Client: What surface of the target does this nanobody cover?

Consultant: The modelled site is a patch of helix, strand and loop on a DUF4294 domain-containing protein from unclassified Cytophagales. All structures and binding effects here are inferred by computation, not observed.

Client: These are the sequences, each numbered sequentially, with no antibody numbering scheme.

Target: MKILSIISILTLNYFNSFSQTKERIEKMTISYNGDSLITQKYELIIHSKKVYVITPVINYLHIKRGKYKRRAKIKKDRREKIFSLVNKLQWTYLEQNKNKVMGDRFYVVETFYTDNLIDNYKVSEEFLPSDFKMLFDNLNGK

Starting nanobody: QVQLVESGGGLVQVGGSLRLSCVVSGSIDDIGSMGWYRQAPGKRREMVADITLGGNPNYAGSVKGRFTISRDNAKKTSYLQMNNVKPEDTGVYYCRLRSGGSYWGQGTQVTVSS

In silico complex, binder last:
């Protein structure tokens, strides 16, 4: 008399699948577009706590040659601070200001999910939440 | 534990209307943007509409003027009003919640028939 056990196992697998619908952020980027001729883009790999710097390259014919990507040389204590800030980010505040761009000075934040979905947040300086600003300043050496 | 439950899907004739609902349940304090995505067989999941906590909507170009997203923050619910539906609107519609990550519902089938 084990039919109830089989049904319970199938039901549990269904609920486990349903409760596992959350997609995690694998990677995020943050960059500032403003006064600089070359804008650095920081790429943070969440699981492995790696930081890369992506520098756009634009040649003299205004044809984009590509991007240079290198792993950032960051001491352990600074890297730990950076990813502590990442863990404390309040995404709701950035979400509320999504696409509030008023001029040519703005931040771009991208999130890359485990299902390859990408979100893009573009906000003017005055709408960037303070936690994201602090993260960027720490990445940018401030 | 957070769950997103879609309802309102089904069969609808070309030119008809359908209203989808998504209710967020469970213990969650930081409900951010809510949105709707769809996936047709053999295609990638694509954004249809999203709406910020403050009520600012955004639409894919293919649905602008035909679909309307709204939300009721007290009920933790988003709505997608689909008007003048077309065959290309056929697919599985997924509710999405952004709150420190991304939560997805199980999807509801919308089938547009002539």
């Amino acid at each position: 008399m084990k039919i109830l056990s089989i049904i319970s196992i199938l039901t549990l697998n269904y609920f486990n699948s349903f409760s596992q619908t959350k997609e995690r952020i694998e990677k995020m980027t943050i960059s500032y577009n403003g006064d600089s001729l070359i804008t650095q883009k920081y790429e943070l790999i969440i699981h492995s706590k790696k930081v890369y710097v992506i520098t756009p390259v634009i040649n003299y014919l205004h044809i984009k040659r590509g991007k240079y990507k290198r792993r950032a040389k960051i001491k352990k204590d600074r890297r730990e601070k950076i990813f502590s800030l990442v863990n404390k980010l309040q995404w709701t505040y950035l979400e509320q200001n999504k696409n509030k761009v008023m001029g040519d000075r703005f931040y771009v934040v991208e999130t890359f999910y485990t299902d390859n979905l990408i979100d893009n947040y573009k906000v003017s300086e005055e709408f960037l939440p303070s936690d994201f600003k602090m993260l960027f300043d720490n990445l940018n050496g401030k | 534990q957070v769950q997103l439950v879609e309802s309102g899907g089904g069969l609808v004739q070309v030119g008809g209307s359908l209203r989808l609902s998504c209710v967020v349940s469970g213990s969650i304090d930081d409900i951010g943007s809510m949105g709707w995505y769809r996936q047709a067989p053999g295609k990638r999941r694509e954004m249809v509409a999203d709406i910020t906590l403050g009520g600012n909507p955004n639409y894919a170009g293919s649905v602008k003027g035909r679909f309307t997203i709204s939300r009721d923050n007290a009920k933790k619910t988003s709505y997608l009003q689909m008007n003048n539906v077309k065959p290309e609107d056929t697919g599985v519609y997924y509710c999405r919640l952004r709150s420190g990550g991304s939560y997805w519902g199980q999807g509801t089938q919308v089938t547009v028939s002539s």

The starting nanobody is our first template, the design to beat. Would serine in place of its Leu53 and lysine in place of its Gly100 be a step backward?

Consultant: The template has no reliable pose, so neither old residue has known partners. The prediction is more like standing still. The new design also lacks a dependable pose, so the template stays.

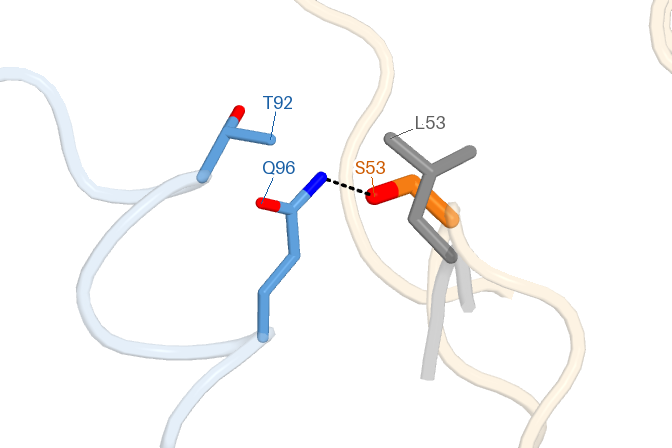
Serine replacing binder Leu53 near target Thr92 and Gln96, with old side chains gray, new ones orange and target residues blue. Dashes in these pictures mark polar contacts in a single prediction; the discussion ignores those that don't recur across predictions.

Client: Tell me whether methionine in place of Ser33 in CDR1, with alanine in place of Leu53 in CDR2, is better or worse.

Consultant: Again there are no trustworthy starting contacts. Predicted binding looks about equal, and the pose remains uncertain. Neither swap is kept.

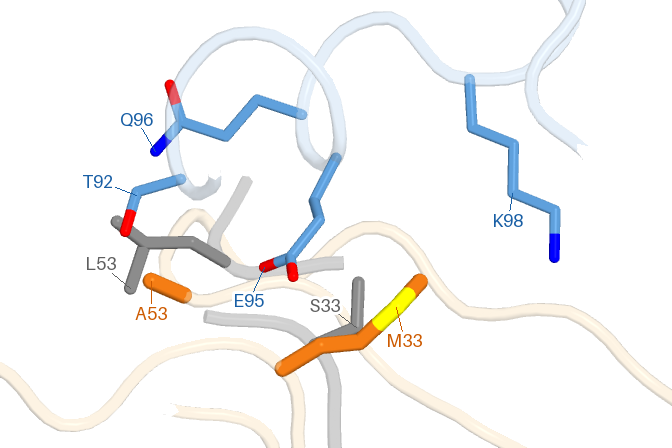
Binder Met33 and Ala53 with target Thr92, Glu95, Gln96 and Lys98.

Client: Suppose someone put histidine in place of Arg98 in CDR3. Would that be an upgrade?

Consultant: The arginine's partners are unresolved in this template. The swap is a predicted downgrade and is dropped. Histidine is shorter and mostly uncharged, but without a credible pose I can't tie that to a contact.

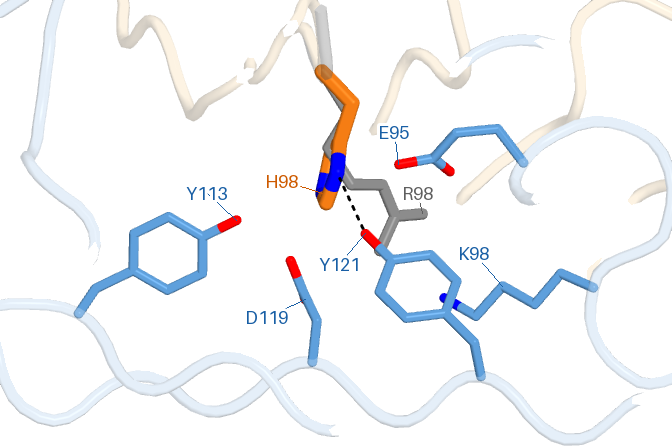
Histidine replacing binder Arg98, with target Glu95, Tyr113 and Asp119.

Client: Is leucine in place of Gly54, another CDR2 residue with no known partner, deleterious to binding?

Consultant: No, it is predicted to be advantageous, and this becomes the template. A credible pose appears, with Leu54 resting against the target's Gln96. Leucine probably supplies a nonpolar surface for the glutamine's side chain, which glycine cannot offer.

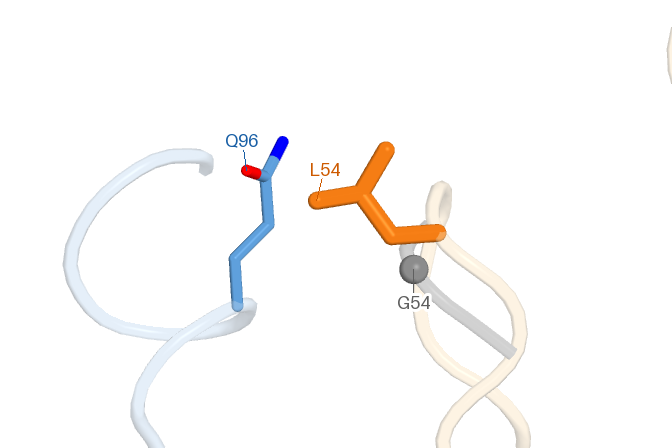
Leucine replacing binder Gly54, with target Gln96.

Client: After alanine in place of Ser33 and threonine in place of Asn56, how well is it expected to bind?

Consultant: Ser33 hydrogen-bonds to the target's Glu95 through both backbone and side chain, while Asn56 only grazes the target's Gln96. The design is predicted to bind better than before, and both swaps carry forward. Ala33 keeps the backbone bond and Thr56 gains a hydrogen bond to Gln96, though binder Gln3 loses its packing against target Phe18. The serine hydroxyl seems dispensable, but neither swap can be credited alone.

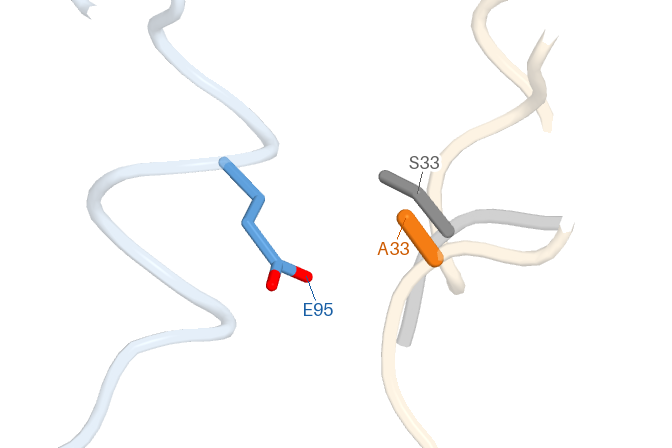
Alanine replacing binder Ser33, with target Glu95.

Client: Is the design with arginine in place of Gly100 in CDR3 worth pursuing?

Consultant: The glycine just brushes the target's Lys22 and Ile25. Predicted binding is essentially unchanged, so the template stays. Arg100 hydrogen-bonds to the backbone of target Asn87 and Leu89, and binder Trp104 gains a backbone bond with target Thr21. The contacts don't explain why these additions bring no gain.

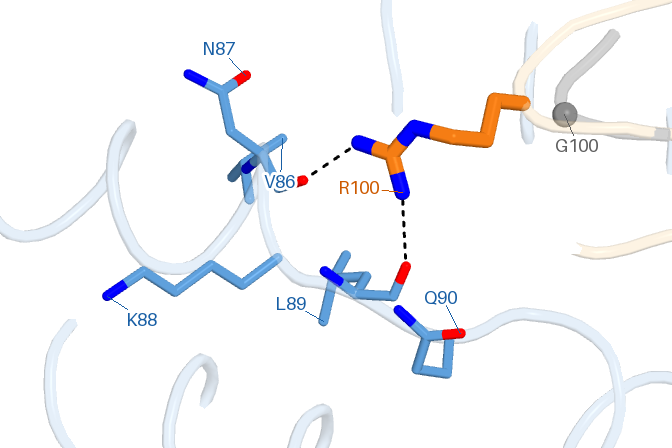
Arginine replacing binder Gly100, with target Val86 through Gln90.

Client: Would glutamine in place of the binder's Arg96 be a step backward?

Consultant: This CDR3 arginine forms a salt bridge with the target's Asp119, hydrogen-bonds to its Tyr113 and lies against its Leu117. Yes, predicted binding worsens sharply, and the swap is rejected. No reliable pose survives. Glutamine lacks both the charge and the reach that probably anchor the loop on these strand residues.

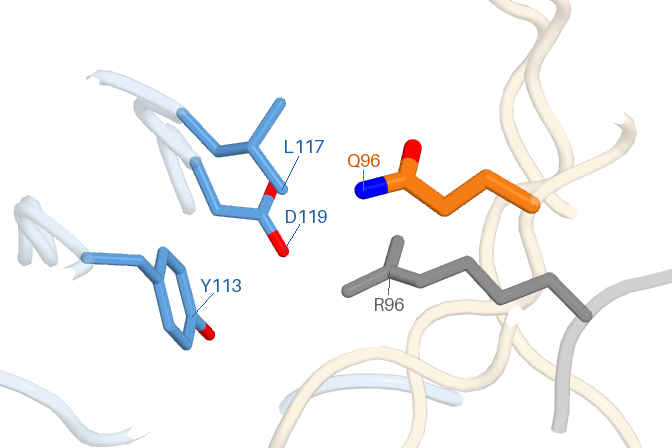
Glutamine replacing binder Arg96, with target Tyr113, Leu117 and Asp119.

Client: Tell me whether proline in place of Ile31 in CDR1 leaves predicted binding better or worse.

Consultant: The isoleucine makes only glancing contact with the target's Thr92. The prediction is better, giving a new template. Pro31 has no lasting target contact, but elsewhere binder Tyr103 gains a hydrogen bond to target Lys22, and Trp104 a backbone bond with target Thr21. Proline restricts the backbone, so it may help indirectly by shaping the loop.

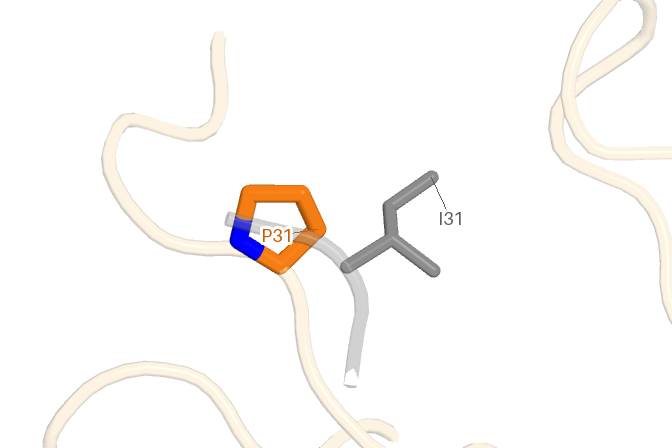
Proline replacing binder Ile31, with no target residue close enough to draw.

Client: Suppose we put asparagine in place of Thr56 and proline in place of Gly100. An upgrade?

Consultant: Thr56 hydrogen-bonds to the target's Gln96, and Gly100 skims its Ile25. No, the pair is a large predicted downgrade and is discarded. Asn56 bonds to the backbone of Gln96 instead, and Pro100 only brushes Ile25 and Tyr113. Proline might strain CDR3, or threonine might suit Gln96 better; this design can't separate the two.

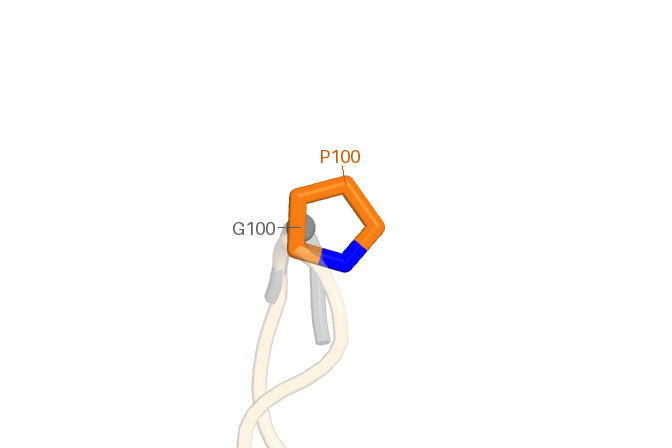
Proline replacing binder Gly100, with no target residue close enough to draw.

Client: Is aspartate in place of Asn58, together with arginine in place of Gly100, deleterious?

Consultant: Asn58 in CDR2 lightly touches the target's Lys98, and Gly100 its Ile25. No, the pair is predicted to help, and both join the template. Arg100 again bonds to the backbone of target Asn87 and Leu89, while Asp58 has no stable partner and binder Arg96 loses its bond to target Tyr113. Arg100 alone is predicted to be neutral on an earlier template, so the gain may depend on Asp58, perhaps through long-range attraction to Lys98, or on the Pro31 added since.

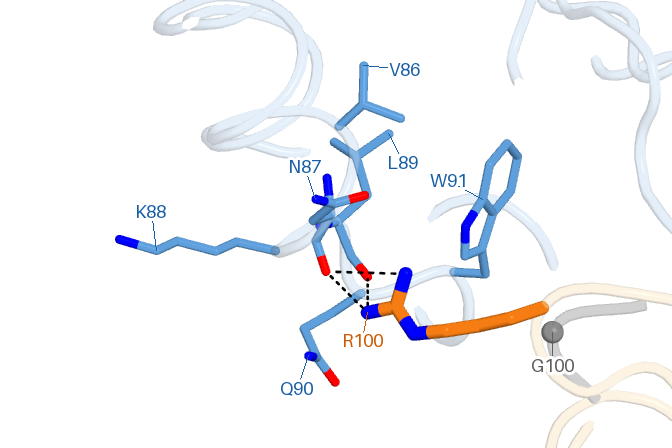
Arginine replacing binder Gly100, with target Val86 through Trp91.

Client: After arginine in place of Tyr103 in CDR3, how well is it expected to bind?

Consultant: The tyrosine both packs against and hydrogen-bonds to the target's Lys22. Predicted binding is weaker than before, so tyrosine stays. Arg103 still lies against the lysine, but the hydrogen bond is gone and two positive charges sit close together, where they likely repel.

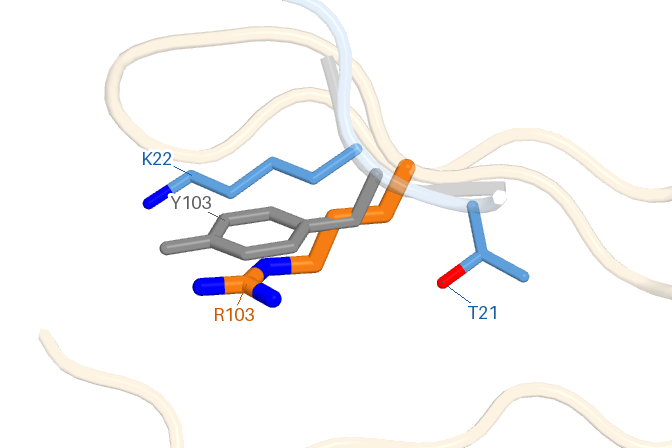
Arginine replacing binder Tyr103, with target Thr21 and Lys22.

Client: Is asparagine in place of Asp30, with serine in place of Arg98, worth pursuing?

Consultant: Asp30 in CDR1 grazes the target's Gln90, and Arg98 forms a salt bridge with its Asp119. No, predicted binding is far worse, and neither swap is kept. The pose becomes unreliable. Losing the salt bridge is the likelier cause, consistent with the histidine result, though Asn30 may contribute.

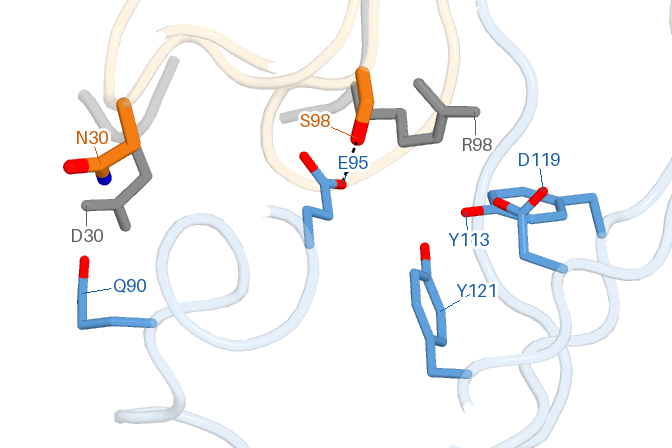
Binder Asn30 and Ser98 with target Gln90, Tyr113 and Asp119.

Client: Would proline in place of Ser102 in CDR3 be a step backward?

Consultant: The serine pairs backbone to backbone with the target's Glu23 and rests on its Tyr113. Yes, predicted binding falls steeply, so serine stays. The design has no dependable pose. Proline lacks an amide hydrogen and limits backbone shape, either of which could break the pairing.

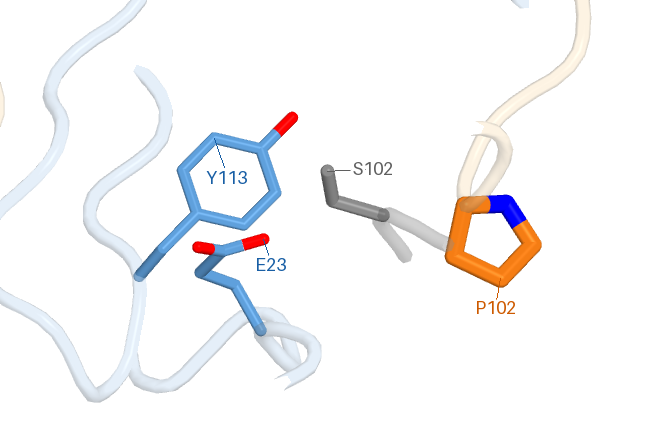
Proline replacing binder Ser102, with target Glu23 and Tyr113.

Client: Tell me whether asparagine in place of Arg98, with valine in place of Ser99, is better or worse.

Consultant: Arg98 holds the salt bridge to target Asp119, and Ser99 hydrogen-bonds through its backbone to target Lys22. The prediction is much worse, and the template stands. Again no credible pose remains. Every replacement tried for Arg98 gives up its dependable positive charge, which points to the salt bridge, but valine's share is unknown.

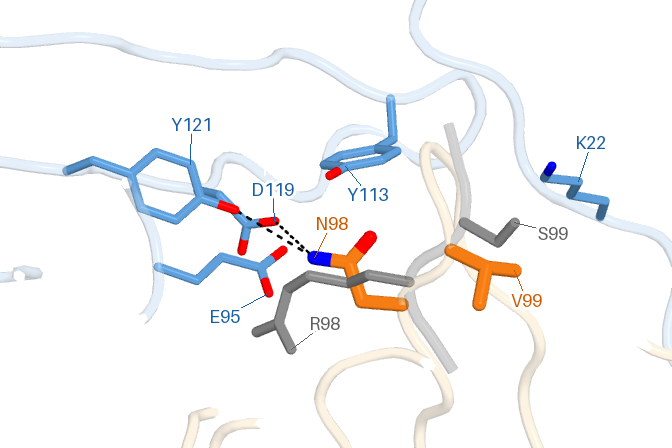
Binder Asn98 and Val99 with target Lys22, Tyr113 and Asp119.

Client: Suppose we put lysine in place of Gly55 and glutamine in place of Ser102. Would that be an upgrade?

Consultant: Gly55 in CDR2 has no regular partner, while Ser102 engages target Glu23 and Tyr113. It is more of a wash in the predictions, so neither is adopted. Lys55 also finds no partner. Gln102 keeps the backbone pairing and Tyr113 contact, packs against Glu23, and adds hydrogen bonds to Glu23 and target Asp115. Alongside the proline result, this suggests the backbone matters more here than the side chain.

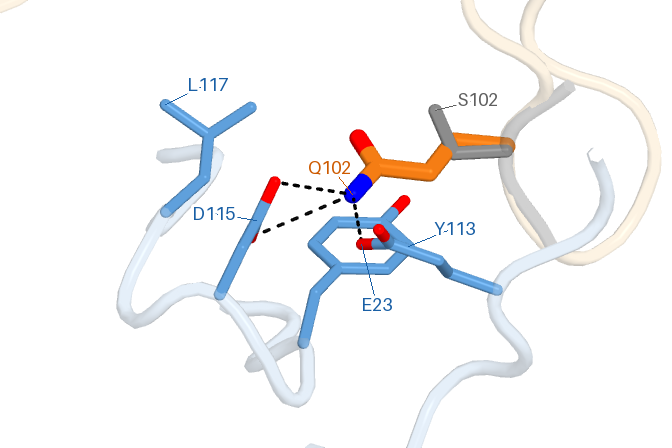
Glutamine replacing binder Ser102, with target Glu23, Tyr113, Asp115 and Leu117.

Client: Which design is best overall?

Consultant: The one carrying Pro31, Ala33, Leu54, Thr56, Asp58 and Arg100. It is predicted to bind far better than the start, with moderate confidence in the interface.

Its sequence: QVQLVESGGGLVQVGGSLRLSCVVSGSIDDPGAMGWYRQAPGKRREMVADITLLGTPDYAGSVKGRFTISRDNAKKTSYLQMNNVKPEDTGVYYCRLRSRGSYWGQGTQVTVSS

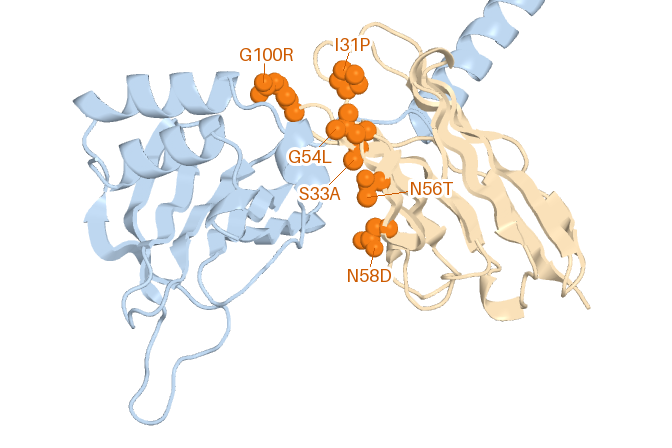
The final complex, with the target pale blue, the binder pale orange and side chains that differ from the start as orange spheres.

Client: So what does this target want from a binder?

Consultant: The predictions favor long, positive side chains at binder positions 96 and 98, both paired with target Asp119. Beside them, binder Arg96, Tyr37 and Trp104 cover target Leu117. Target Lys22 suits a neutral aromatic that can hydrogen-bond, such as Tyr103, and target Glu23 needs an available backbone at binder position 102.

On the helical side, the models favor nonpolar Leu54 and the small polar Thr52 and Thr56 around target Gln96, with binder Leu53 on target Thr92 and the backbone of Ala33 bonding to target Glu95. Proline at binder position 31 appears to help without a direct contact.

They argue against removing either arginine from Asp119, placing positive charge beside Lys22, or putting proline at binder position 102 and possibly 100. Extra hydrogen bonds alone do not guarantee better predicted binding.